Biochemist: The target is a nuclear transport factor 2 family protein from Hyphomicrobiales: MAKMDMDGLWMVERAFWLDGVEAYEANLHDEAVMVFPGLGILDREAIIDSIRHAPRWTQLEMSDQRAITAGTTAVLAYAAEGRREGAEPYRARCISTYVKRPEGWRMISHQQTPV

The starting nanobody, numbered sequentially along its chain, is: QVQLVESGGGLVQAGDSLRLSCAASGRTSSILAVAWFRQAPGKEREFVAAILTRDGTTYYADSVRGRFTISKDNAKNTVNLRMNSLKSEDTAIYYCAAKVDIWGSDLSKPSHLDYWGQGTQVTVSS

In silico complex, binder last:
Amino acid sequence: MAKMDMDGLWMVERAFWLDGVEAYEANLHDEAVMVFPGLGILDREAIIDSIRHAPRWTQLEMSDQRAITAGTTAVLAYAAEGRREGAEPYRARCISTYVKRPEGWRMISHQQTPV
Amino acid sequence: QVQLVESGGGLVQAGDSLRLSCAASGRTSSILAVAWFRQAPGKEREFVAAILTRDGTTYYADSVRGRFTISKDNAKNTVNLRMNSLKSEDTAIYYCAAKVDIWGSDLSKPSHLDYWGQGTQVTVSS
């Protein structure tokens, strides 16, 4: 059920970095949480409110990519280097979990560990 | 867009207290955290304190812990830094900064903050 979906999920993961709030509204699970250093645990409402007006990353390099599927769950792990205008590069190791819903895959959790 | 304006700086003597304010305007509902940084002449900008808008959690640099208090006033839409027991080493330009993007969220790194004020000078004489 899964190999072709994995390329699609990597594109969705990139969209969470590079695209605006519409990508979040389309791809976040209702009960999604994200964990960030310094910001704590954010629920879907907080995530959407934050992204609605935020500058987005203009470049993203992913490396050390790992993908695991287990039934209706997919886990993506990767190293990221993000760049945006006027800032030094940001580097982190990341993990995201997606669940399959009738309407398609939805991200249910994401965590970053800055390096 | 978010705009930030600092106020409350000045010349004080060592041991005195001073209160800085950061007034936010524009799309302030998108702010996840407000942080204070400072920059002494010839030095890099360094983290001082931060407060999360969602739950009021605070963070402090070790050099100011126990002396400085960060707080927010939701009615005035300001974030304040009360500075007690000031030392000559606290002399710097103090900047407030806002985080609106969840990505790149180490509040102690200037490059992770999205909007900045113009700064207010604090000078502590002995």

Structural biologist: All structures and binding effects here are inferred by computation, not measured.

Biochemist: Should I expect I102L with D114Q, both in CDR3, to change binding?

Structural biologist: Yes, for the worse, by prediction. The parent's Ile102 nestles among target Phe36, Leu42, Ile47 and Ile51, and its Asp114 pairs with target Arg84. Glutamine gives up that charge, but the variant cannot be placed reliably, so neither substitution can be singled out.

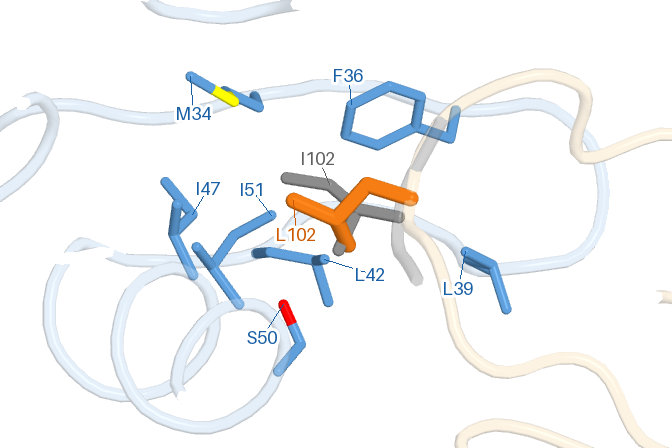
I102L near target Phe36, Leu42, Ile47 and Ile51, with the old side chain gray, the new orange and target residues blue. Dashes in these pictures mark polar contacts in a single prediction; the discussion ignores those that don't recur across predictions.

Biochemist: Is R54E with K109R likely to be harmful?

Structural biologist: Yes, likely harmful. Binder Arg54, in CDR2, forms a salt bridge with target Asp43, which glutamate might repel. Binder Lys109, in CDR3, only grazes target Val115. No dependable binding geometry emerges to test that idea.

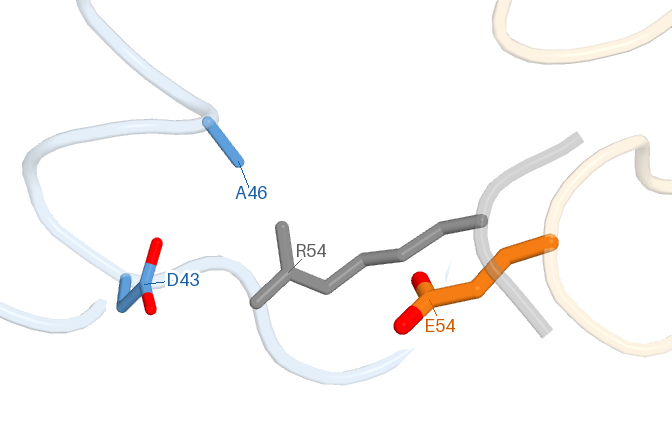
R54E near target Asp43 and Ala46.

Biochemist: Will W103F with D114E let the binder engage more strongly?

Structural biologist: More strongly, the predictions say, making this the new parent. Binder Phe103 loses tryptophan's hydrogen bond to target Tyr24 but stays among target Phe16, Trp17, Phe36 and Trp57, so a smaller ring seems sufficient. The longer binder Glu114 keeps the salt bridge to target Arg84 and also lies against it. Either could be responsible.

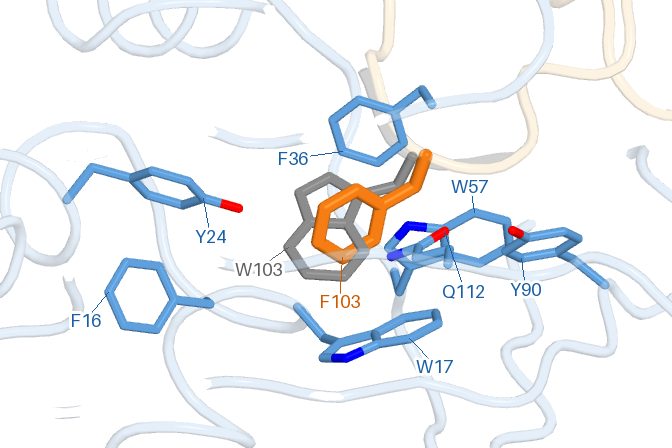
W103F among target Phe16, Trp17, Tyr24, Phe36 and Trp57.

Biochemist: Is binding preserved, improved or reduced following L107V in CDR3?

Structural biologist: Predicted binding is reduced. Binder Leu107 rests on target Gly38, while valine only brushes Gly38 and Leu39, probably because it is too short.

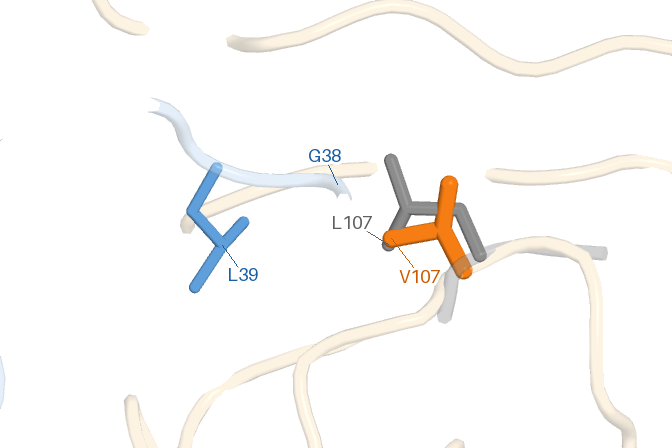
L107V near target Gly38 and Leu39.

Biochemist: Does L32R, in CDR1, retain, exceed or fall short of the parent's binding?

Structural biologist: It is predicted to fall far short. Binder Leu32 sits against target Leu39 and Ser50, and the variant has no reliable placement. A long, charged side chain presumably suits this partly greasy spot poorly.

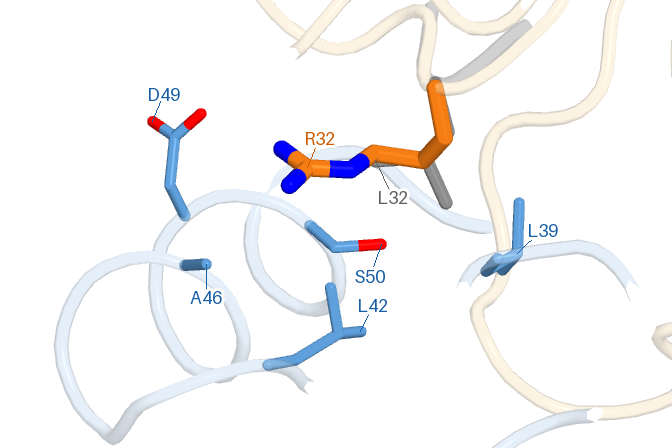
L32R near target Leu39, Leu42 and Ser50.

Biochemist: Should I expect K109R alone to change binding?

Structural biologist: Yes, for the better in the model, and it joins the parent. Where lysine skimmed target Val115, arginine hydrogen-bonds to its backbone. This hints that R54E caused the earlier pair's setback, though that parent differed.

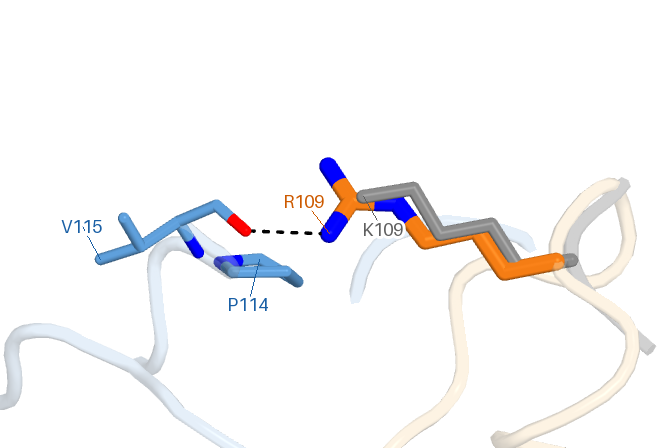
K109R near target Pro114 and Val115.

Biochemist: Is D101E with I102P, in CDR3, likely to hurt?

Structural biologist: No, it is likely beneficial, and both carry forward. Binder Glu101 keeps aspartate's salt bridge to target Arg56, loses the one to Arg84 and trades contact with Ala54 for Trp57. Binder Pro102 retains target Phe36 and Ile51 but leaves Leu39 and Leu42. Proline may stiffen the loop, though the contacts alone don't explain the gain.

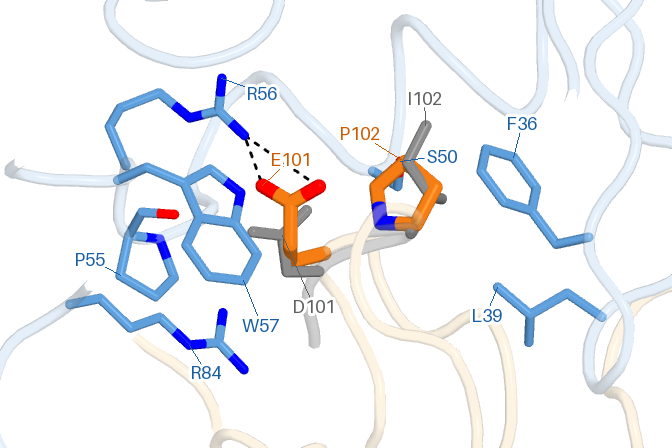
D101E and I102P near target Phe36, Arg56, Trp57 and Arg84.

Biochemist: Will S30D, in CDR1, strengthen engagement?

Structural biologist: No, computed binding weakens. Binder Ser30 hydrogen-bonds to the backbone of target Asp49, whereas aspartate makes only glancing contact, perhaps repelled by the like charge. A salt bridge that the parent now has between its Arg109 and target Glu88 also disappears.

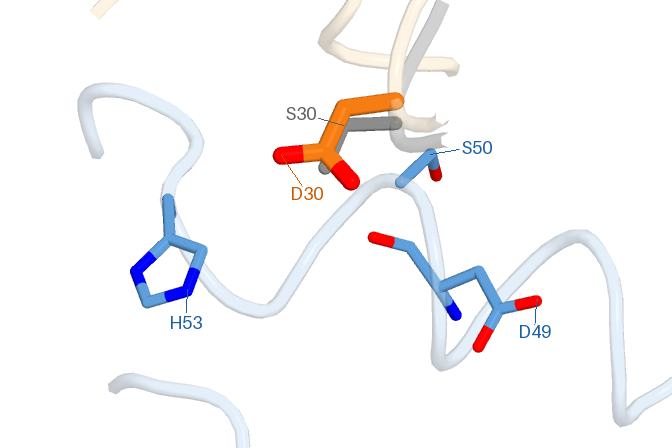
S30D near target Asp49, Ser50 and His53.

Biochemist: Do G104Y and L107V, in CDR3, preserve, improve or reduce binding?

Structural biologist: They reduce it sharply in the prediction. Unlike the barely engaged glycine, binder Tyr104 presses against target Trp57, Arg84 and Tyr90 and hydrogen-bonds to Glu88's backbone, while binder Val107 remains marginal. But binder Ser30, Tyr59 and Ser111 lose hydrogen bonds, so the added bulk may shift the whole fit. L107V, unfavorable earlier, may contribute.

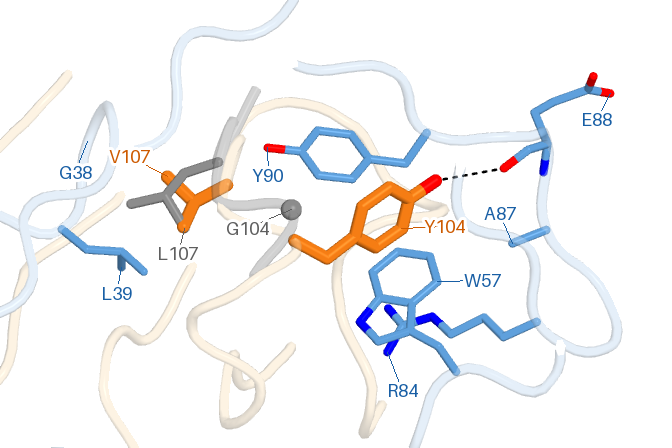
G104Y and L107V near target Leu39, Trp57, Arg84, Glu88 and Tyr90.

Biochemist: How does P102K compare with the parent?

Structural biologist: Its modelled binding falls short. Proline touches target Phe36 and Ile51; lysine reaches farther, to Met34, Leu42 and Ile47, and hydrogen-bonds to Tyr24. That puts a positive charge in hydrophobic surroundings near target Arg56, which probably outweighs the added contact.

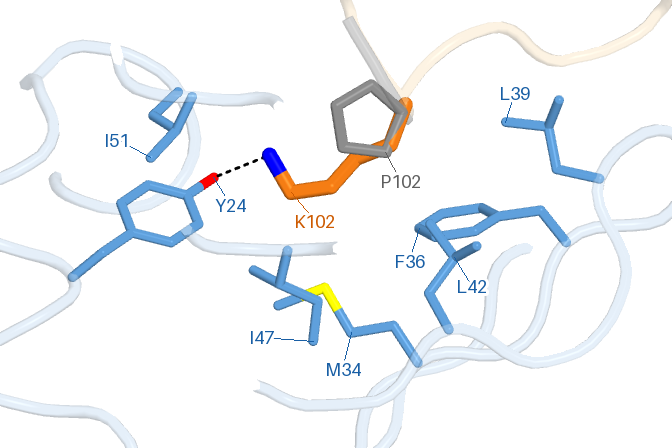
P102K near target Tyr24, Met34, Phe36, Leu42 and Ile47.

Biochemist: Should I expect R27T with S29R, in CDR1, to leave binding intact?

Structural biologist: Expect an improvement, giving a new parent. Binder Thr27 still touches target His53, without arginine's hydrogen bond. Binder Arg29 forms salt bridges with target Glu45 and Asp49, where serine hardly reached. Matching this acidic helix plausibly helps, though neither substitution is tested alone.

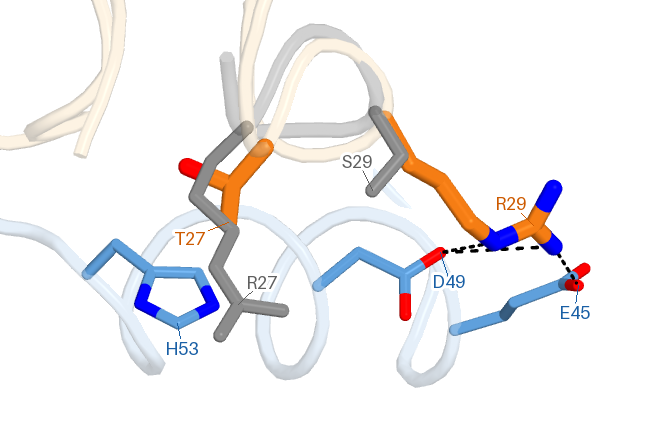
R27T and S29R near target Glu45, Asp49 and His53.

Biochemist: Is E101G likely to be harmful?

Structural biologist: Yes, likely very harmful. Glycine removes binder Glu101's salt bridge to target Arg56 and its contact with Trp57. Binder Pro102, Ser105 and Arg109 lose contacts too, suggesting that the glutamate helps hold CDR3 in place.

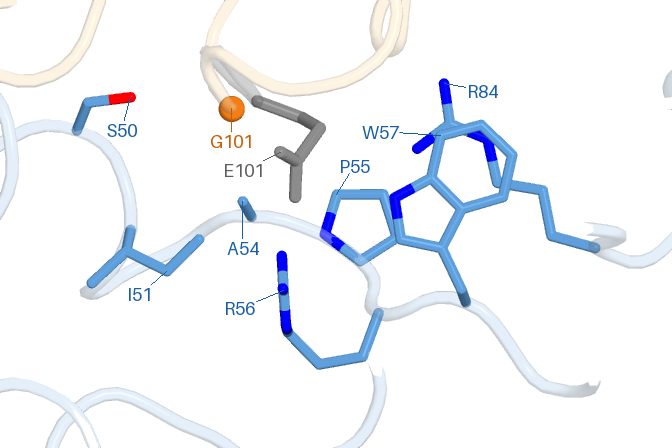
E101G near target Ala54, Arg56 and Trp57.

Biochemist: Will R29W with V100Y make engagement stronger?

Structural biologist: No, it is predicted to be about as strong, so the parent stays. Binder Trp29 leans on target Asp49 but forfeits arginine's salt bridges. In CDR3, Tyr100 keeps valine's backbone hydrogen bond to target Ser50 and adds contact with His53. Loss and gain may cancel.

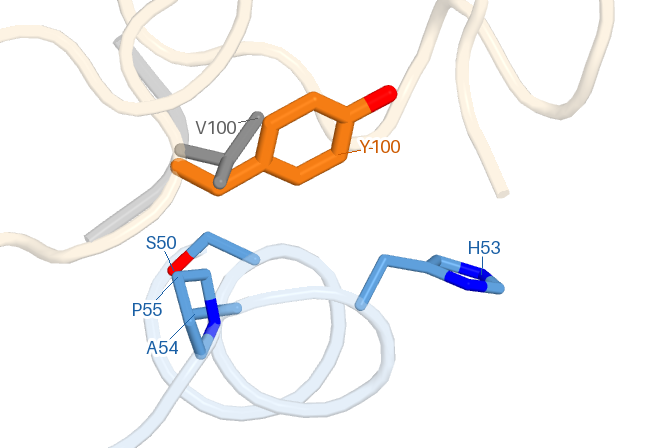
V100Y near target Ser50, His53 and Ala54.

Biochemist: Is binding preserved, improved or reduced following P102I with R109G?

Structural biologist: Greatly reduced, by computation. Binder Ile102 keeps target Phe36 and swaps Ile51 for Leu42, while binder Gly109 loses arginine's salt bridge to target Glu88 and finds no steady partner. Both positions changed in earlier improved variants, so either could matter.

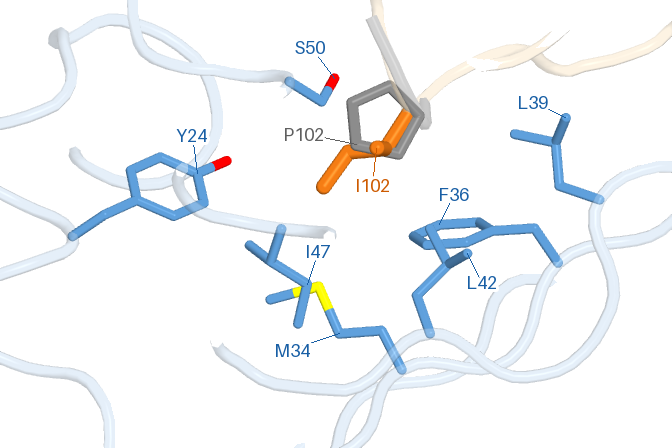
P102I near target Phe36, Leu42 and Ile47.

Biochemist: Does E101G with E114D retain, exceed or fall short of the parent's binding?

Structural biologist: The prediction falls far short. Binder Gly101 again abandons target Arg56 and Trp57. Binder Asp114 keeps the salt bridge to target Arg84 but fits less snugly against it. E101G alone is probably enough to explain the drop.

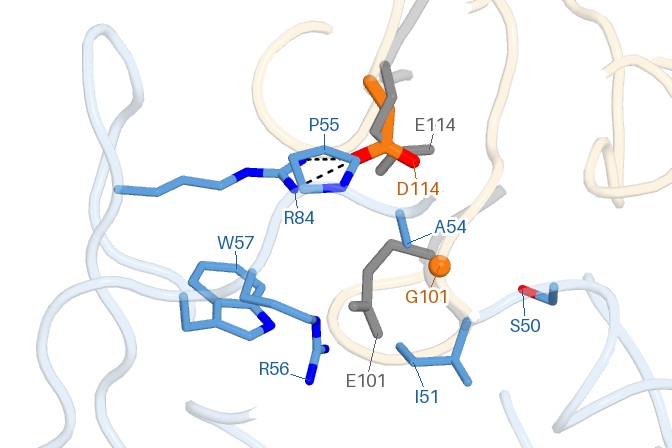
E101G and E114D near target Pro55, Arg56, Trp57 and Arg84.

Biochemist: Should I expect S30H with L32F to change binding?

Structural biologist: Yes, expect it to be much worse. Binder His30 trades serine's contact with target Ser50 for Asp49 and His53, and binder Phe32 adds target Ala46 to leucine's partners. Yet binder Ser105 loses its hydrogen bond to target Gly38, and binder Arg109 its salt bridge. A bulkier CDR1 may displace CDR3.

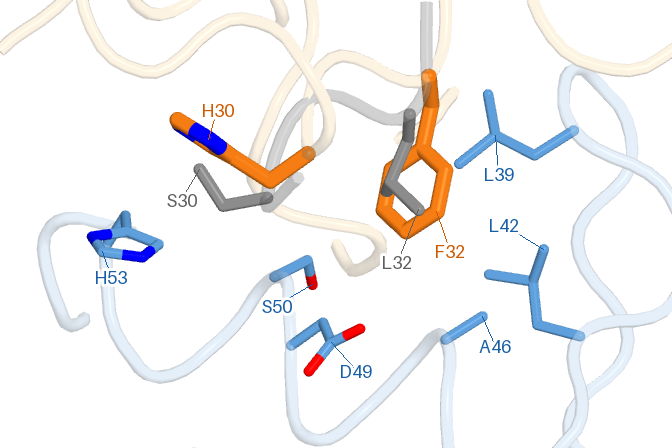
S30H and L32F near target Leu39, Ala46, Asp49, Ser50 and His53.

Biochemist: Is Y59E with F103P likely to do harm?

Structural biologist: Yes, likely severe harm. Binder Tyr59, in CDR2, hydrogen-bonds to the backbone of target Gly38, and binder Phe103 occupies the aromatic pocket. Glutamate is shorter than tyrosine and proline could hardly fill that pocket, but without a trustworthy complex their effects cannot be separated.

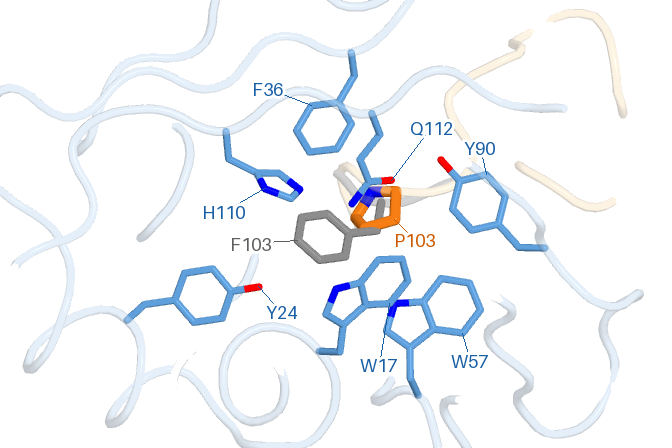
F103P near target Trp17, Phe36, Trp57 and His110.

Biochemist: Which design is best overall?

Structural biologist: The one carrying R27T, S29R, D101E, I102P, W103F, K109R and D114E. It has a confidently modelled interface and far better predicted binding than the start: QVQLVESGGGLVQAGDSLRLSCAASGTTRSILAVAWFRQAPGKEREFVAAILTRDGTTYYADSVRGRFTISKDNAKNTVNLRMNSLKSEDTAIYYCAAKVEPFGSDLSRPSHLEYWGQGTQVTVSS

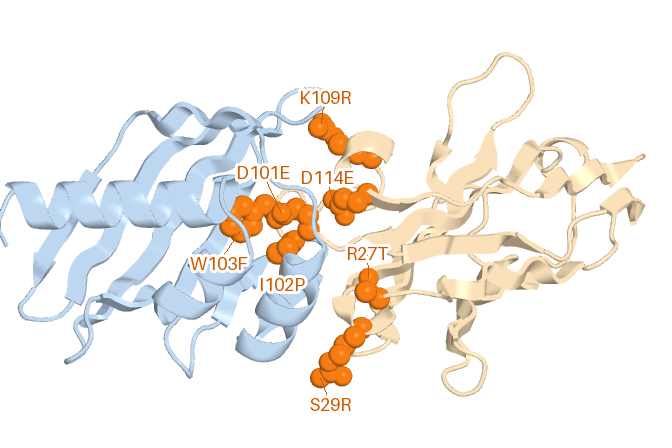
The final complex, with the target pale blue, the binder pale orange and side chains differing from the start as orange spheres.

Biochemist: What does this target want from a binder?

Structural biologist: The predictions favor a hydrophobic center ringed by complementary charges. Binder position 103 puts an aromatic ring among target Phe16, Trp17, Phe36 and Trp57, with a compact nonpolar residue at 102 and leucines at 32 and 107. Around these, binder glutamates at 101 and 114 meet target Arg56 and Arg84, while binder arginines at 29, 54 and 109 face the target's acidic side chains and Tyr59 bonds to its backbone.

The evidence is clearest for Glu101 and Arg109, since many other choices are tested only in pairs. The predictions disfavor positive charge at binder positions 32 and 102, aspartate at 30, glycine at 101 and valine at 107. More tentatively, avoid bulk at 30, 32 and 104, where new local contacts come with lost ones elsewhere.